Mutating a minibinder against the Thalassomonas flagellar brake protein

Target: MNIATLSGEKGLLLLPVNAHVVLNIHLSAALNEKLKSVYIGKQPKSALLFQMPAKVKHAALLQEGHIATVRAVSMEGEGAILAFNTTILRFYSPPFAMIATTIPDKVQLKLIRNEPRFKLEMTAEVARQACKVQGWLEDISCNGCCFCCPLLPQELKSDRVTILLKESETSQQYQLVGRVKNYRNVKNYDYIGISFEDNSKEMIQQLLQSIILKGSRDF

Starting binder, 64 residues: SVEETFPQIQEVFDELNEEAQQEAAWLFLEIFDDDENATEEEIEKKLKELLKMMKKLRKEQKQQ

In silico complex, binder last:
Amino acid sequence: MNIATLSGEKGLLLLPVNAHVVLNIHLSAALNEKLKSVYIGKQPKSALLFQMPAKVKHAALLQEGHIATVRAVSMEGEGAILAFNTTILRFYSPPFAMIATTIPDKVQLKLIRNEPRFKLEMTAEVARQACKVQGWLEDISCNGCCFCCPLLPQELKSDRVTILLKESETSQQYQLVGRVKNYRNVKNYDYIGISFEDNSKEMIQQLLQSIILKGSRDF
Amino acid sequence: SVEETFPQIQEVFDELNEEAQQEAAWLFLEIFDDDENATEEEIEKKLKELLKMMKKLRKEQKQQ
């Protein structure tokens, strides 16, 4: 499993509204209160907001100022677990039963899969020498991708190819080099699996980070 | 492996009702609560047990 530490600003982009969370509130040195909750949202530069669950074992001991560890899961996409420390700011009573906490300085990110594959519909160009074709990526990982097009030239069914990608929102361009490992035809579309060369590693990491952050900002 | 089991968990999770989703998500988080002390084999076993429980819940929903 891959673990990374992000700034609070960047890490919270990966925490979707309605994410399932556990708040582990440290009531004393020997006593914790674990609350099953849901992330409601962020008041910018001020607080995070969580659902106050209906049933709390040690309700009388809950105080503002307690330190809490928050763990959250997103089951969407490749899946991720986020973890961070925070401080309880306030408990709100009905009808807006919520818990407010400080915004963390850092968020720990844990990816569920060691080699996550990101499903895409990113347009791409695959080329070898003077031969090139437009298509799209079906998926990408740190080690390779799957490229799809209606009719793949024979010259591009094997050997070393260049993959040119353009990210639509930023117009950022990525040029990757890889070797075709397999070919298949399904329902009038050609697919090739491409294994990336080591010299594309930095650019692949940049692209994967962009994909992860972009996915978290969809509303 | 975790790589094979997690996508199956995601598929079943999407079919569960809201109450079952919350319980499944909480149990999933518990599996990773102290994973530094667990082997990958132990984690995968717990994930398979979770998947089995989630499939049972899905069947019960269809019988209502």

The site spanned target strands and loops, with nonpolar V22, V73, M75, I81 and I112 alongside H20 and the basic K34, K36, R71, K110 and R113. Structures and outcomes were all computed, so the binding effects, however reasonable, remain unmeasured predictions. Each mutant was made from, and compared with, the best design so far, called the incumbent.

1. F13Q and D35S replaced a helix 1 ring resting on target M75 and a loop carboxylate paired with target K110. The mutant came out behind in the prediction. Q13 still touched M75 and S35 hydrogen-bonded to K110, but these contacts may not have repaid the lost ring and charge.

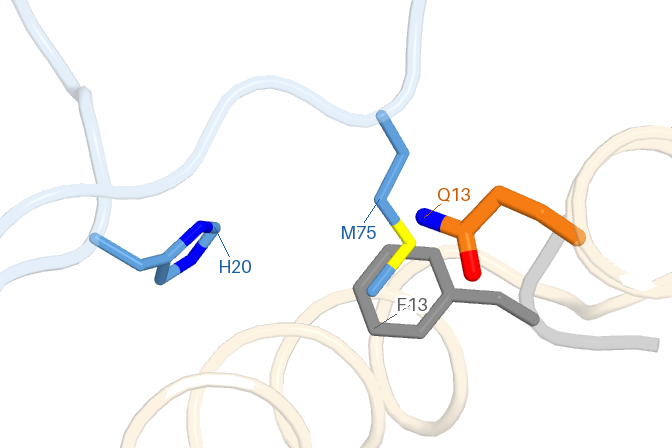
F13Q near target H20 and M75, with the old side chain gray, the new one orange and target residues blue. These views use one predicted model apiece and draw its polar contacts as dashes; the discussion ignores those that don't recur across predictions.

2. P7I and F32M altered a helix 1 proline grazing target R113 and a loop phenylalanine lying against target M1, I81 and I112. The modelled interface deteriorated. I7 found no steady partner, while M32 lost I112 and a backbone hydrogen bond to target R71, suggesting that a flexible chain fitted less well than the ring.

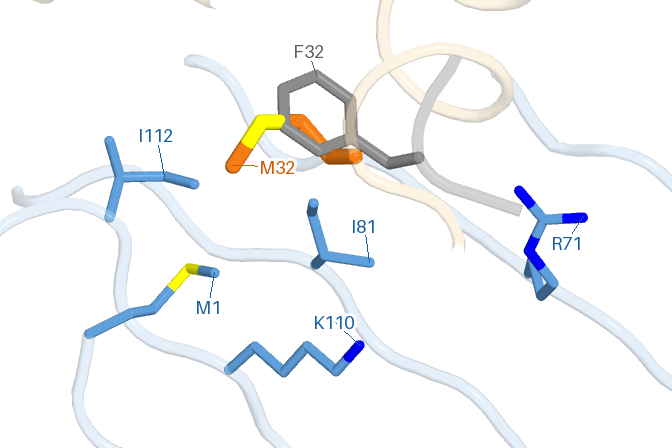
F32M among target M1, R71, I81, K110 and I112.

3. F13W enlarged the ring on target M75, and F28D replaced a helix 2 ring contacting target V73, M75, I81 and I112. The pair was predicted to be strongly deleterious. No reliable pose emerged. Burying a carboxylate among nonpolar residues was a likely cost, though the tryptophan could have contributed.

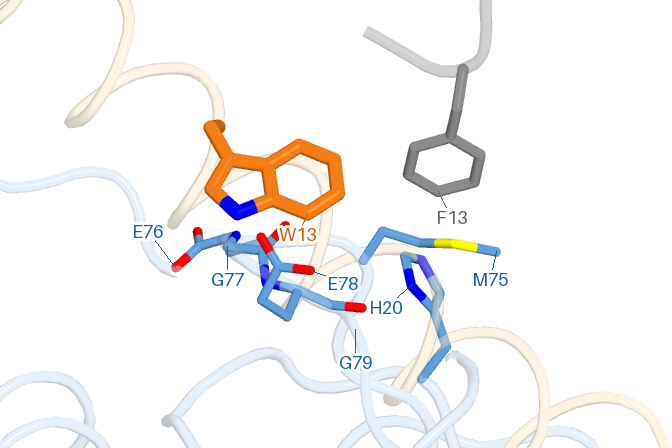
F13W laid onto the earlier pose, near target H20, M75 and E76 through G79.

4. W26L removed a helix 2 indole from target V22 and K36, and D33W replaced a loop aspartate bridging target K34 and R71. By the score, the mutant was far inferior. Its placement was uncertain; losing the aromatic surface, the salt bridges or both could explain the result.

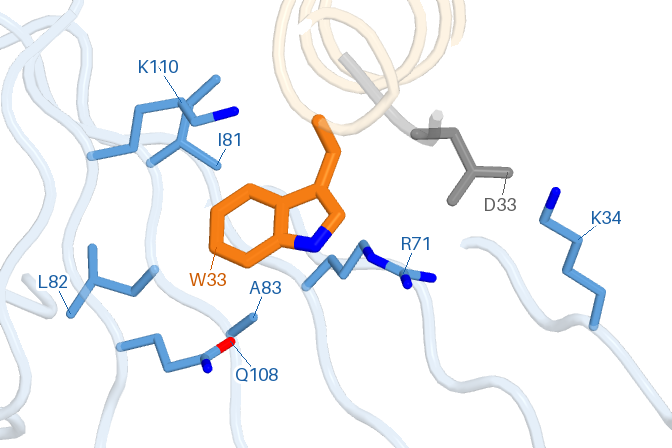
D33W with nearby target residues, including K34, R71 and K110.

5. Q22L changed a helix 2 contact with target H20, and F32H changed the ring on target M1, I81 and I112. Together they were expected to hurt. The binder could not be placed confidently, and histidine may have been too polar for that patch.

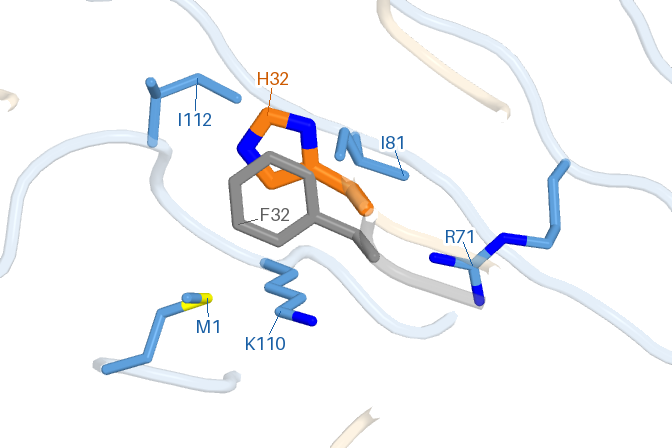
F32H beside target M1, R71, I81, K110 and I112.

6. E3S, F13L, D35L and E40K replaced, respectively, partners of target R113, M75 and K110 and a helix 3 residue brushing target N114. The mutant fell far behind in the prediction, without a dependable pose. Removing three acids and adding a lysine probably suited this basic surface poorly.

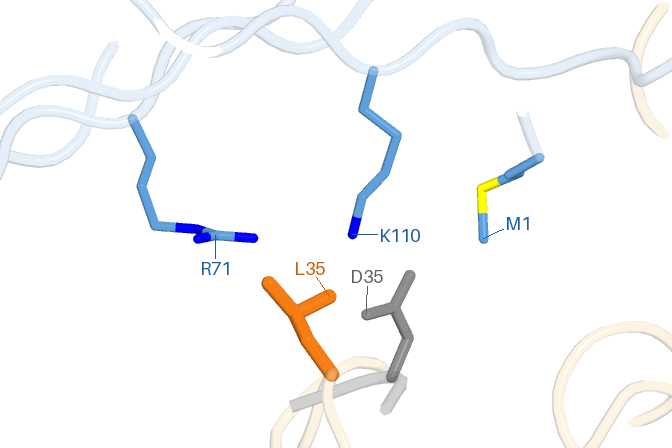
D35L laid onto the earlier pose, near target M1, R71 and K110.

7. E3N replaced a loop glutamate that paired with target R113 and hydrogen-bonded to the target N114 backbone; Q22E changed a neighbour of target H20. The combination was predicted to be deleterious. N3 still touched R113 and E22 touched H20, but both polar bonds from position 3 disappeared, a plausible cost. Binder W26 also traded target V22 for H20.

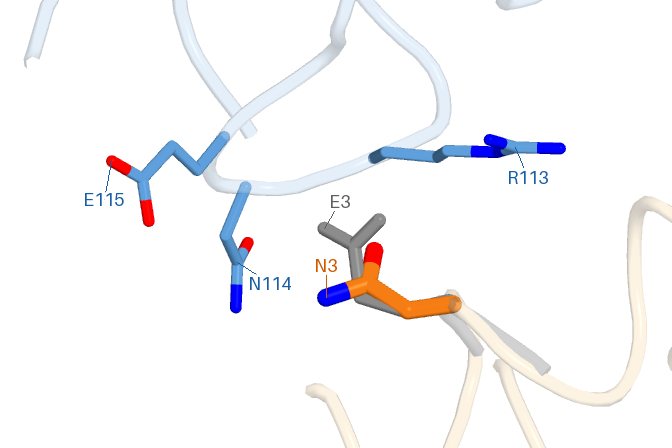
E3N beside target R113, N114 and E115.

8. W26E and F32I replaced the indole on target V22 and K36 and the ring on target M1, I81 and I112. The result was inferior by the score, leaving the starting binder as incumbent. With no trustworthy pose, lost aromatic packing was only a possible explanation.

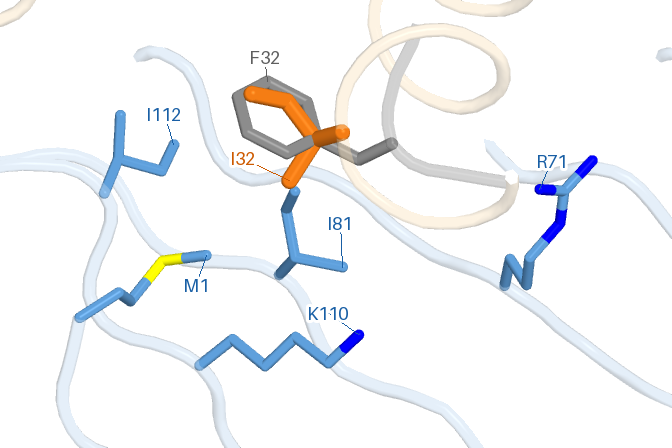
F32I among target M1, R71, I81, K110 and I112.

9. P7D changed the proline skimming target R113, and W26Y changed the indole on target V22 and K36. The modelled interface improved, and this mutant became the incumbent. D7 formed a salt bridge with R113 as binder E3 lost its own, while Y26 kept both partners. Binder F32 lost its backbone bond to target R71. A better-placed acid or a better-fitting ring may have been responsible.

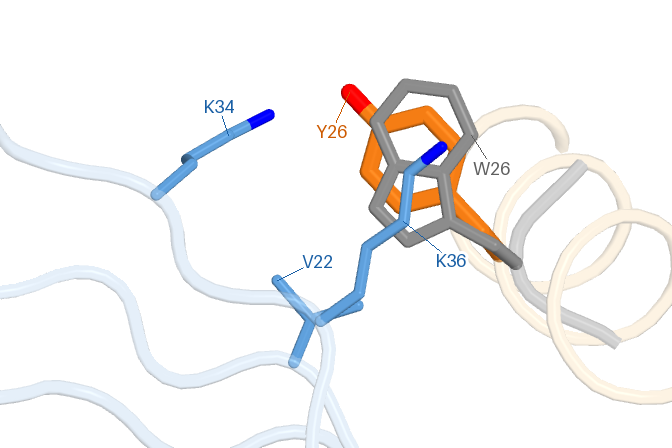
W26Y near target V22, K34 and K36.

10. Q22K altered a residue now against target K36, and F28H altered the ring on target V73, M75, I81 and I112. These mutations were expected to hurt badly. K22 touched target H20, H28 retained only V73, and binder F6 and Q10 lost their contacts with M75. As in mutant 3, polarity at position 28 seemed a poor match for the nonpolar centre.

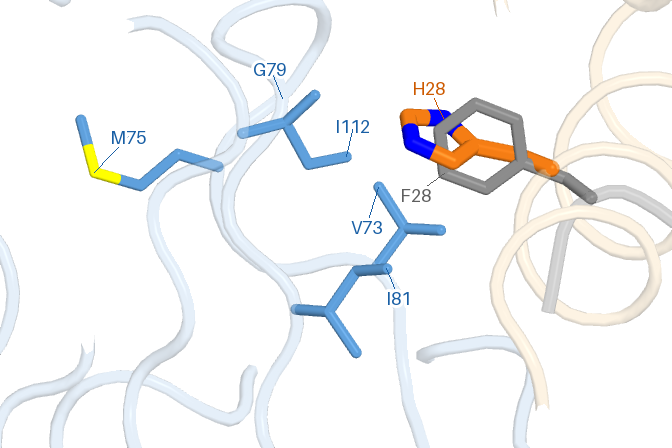
F28H among target V73, M75, G79, I81 and I112.

11. E3D shortened the acid touching target R113 and N114, while D14H replaced a helix 1 residue without a lasting target contact. The mutant came out ahead in the prediction, and both mutations were kept. D3 hydrogen-bonded to the backbone of target N114 and E115, and H14 met target M75 through packing and a bond to its backbone. The additions apparently outweighed any repulsion between D3 and E115.

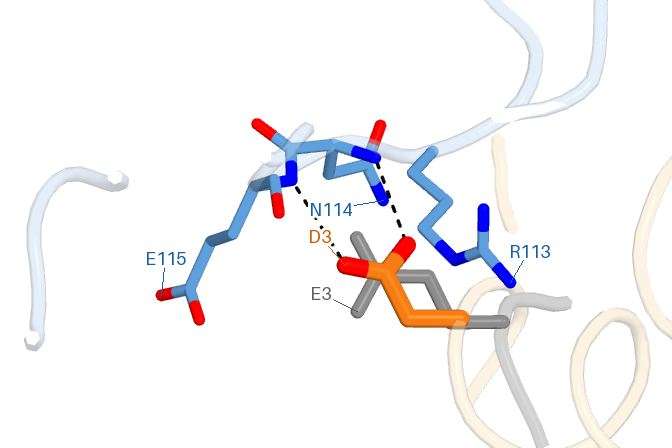
E3D beside target R113, N114 and E115.

12. D7E lengthened the acid paired with target R113, and L29K replaced a helix 2 leucine against target R71, V73 and I81. The predicted effect was severely deleterious, and the pose was unresolved. Lysine probably fitted poorly between nonpolar side chains and an arginine, although its effect was not isolated.

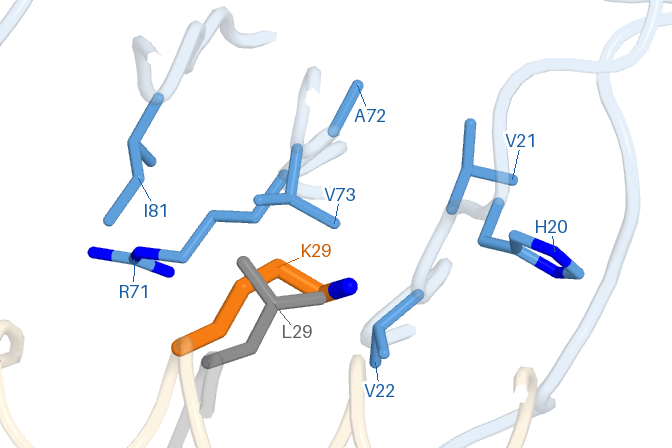
L29K with surrounding target residues, including V22, R71, V73 and I81.

13. D3M and D7I replaced two acids at target R113, F32D replaced the ring on target I81, K110 and I112, and M53K changed a helix 3 residue with no regular target partner. The modelled interface deteriorated sharply. M3 and I7 still touched R113, and D32 formed salt bridges with target R71 and K110. Those bridges seemingly could not offset the lost ring and the polar bonds of positions 3 and 7.

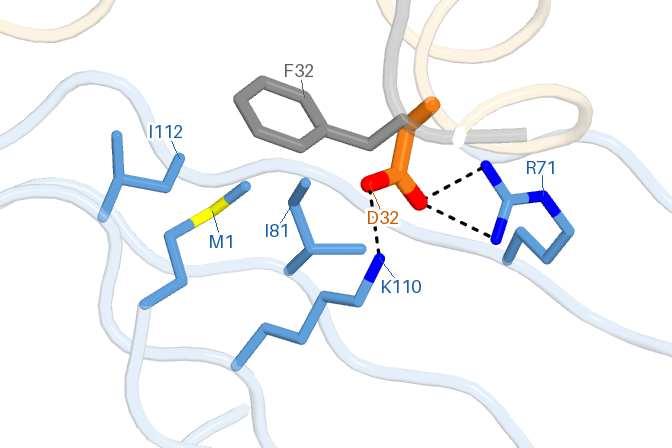
F32D near target M1, R71, I81, K110 and I112.

14. Q22K and A25I changed two helix 2 neighbours of target H20; D34E in the loop and L47E in helix 3 changed residues lacking steady target contacts. The set was predicted to be beneficial and gave the new incumbent. In a shifted pose, K22 stayed on H20, I25 reached both H20 and target V73, and E34 grazed target T69. E47 lay against target I112 and paired with target R113, as did binder D3 with R113. Fuller packing and charge pairing plausibly helped, but no single mutation could be credited. The presence of K22 here also pointed to F28H as the trouble in mutant 10.

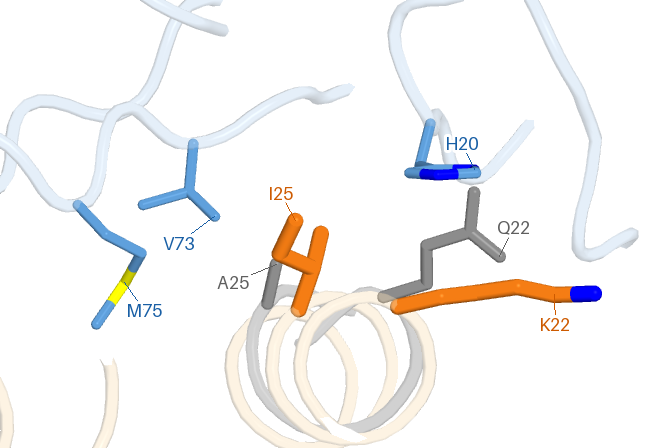
A25I and Q22K near target H20, V73 and M75, with the old binder laid onto the new pose.

15. E40Q and E47F replaced two helix 3 acids paired with target R113, the latter also touching target I112. The mutant was inferior by the score and was dropped. Q40 hydrogen-bonded to target N114 and F47 kept I112, but both salt bridges vanished, along with that of binder D3. Lost charge pairing was the likely cause.

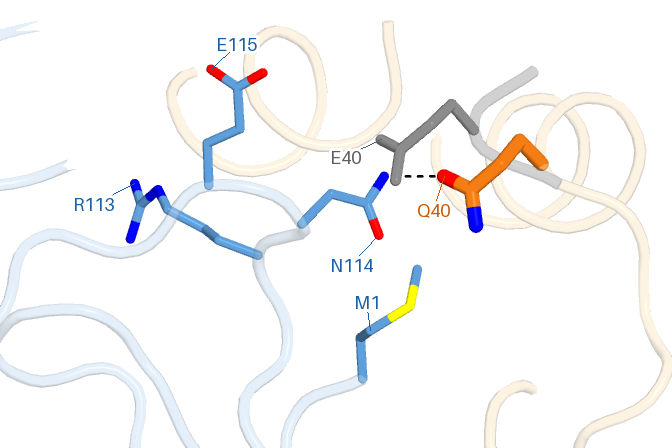
E40Q near target M1, R113, N114 and E115.

Mutant 14 was the best overall, far ahead of the start in the prediction and with a confidently modelled interface. It carried E3D, P7D, D14H, Q22K, A25I, W26Y, D34E and L47E.

Final binder: SVDETFDQIQEVFHELNEEAQKEAIYLFLEIFDEDENATEEEIEKKEKELLKMMKKLRKEQKQQ

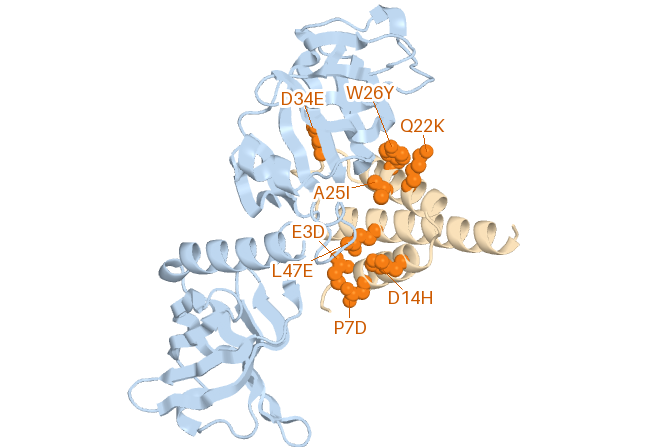
The final complex, with the target pale blue, the binder pale orange and side chains that differ from the start as orange spheres.

The predictions favored a nonpolar centre on the binder: I25, F28, L29 and F32 together covering target V22, V73, M75, I81 and I112, with binder F13 also on M75. Beside it they favored an aromatic residue at binder position 26, where tyrosine met target H20, K36 and S37, and hydrogen-bonding side chains at 10 and 14 facing the target loop from M75 to G77. At the edges they favored acids, with binder D3, E40, E44 and E47 around target R113, and binder D33 pairing with target K34 and R71.

Because mutations always came in groups, these preferences remained inferences. The predictions argued against polar or charged residues at binder positions 28 and 29, replacing the phenylalanines at 13 and 32, giving up the ring at 26, and removing acids that faced the target's basic side chains.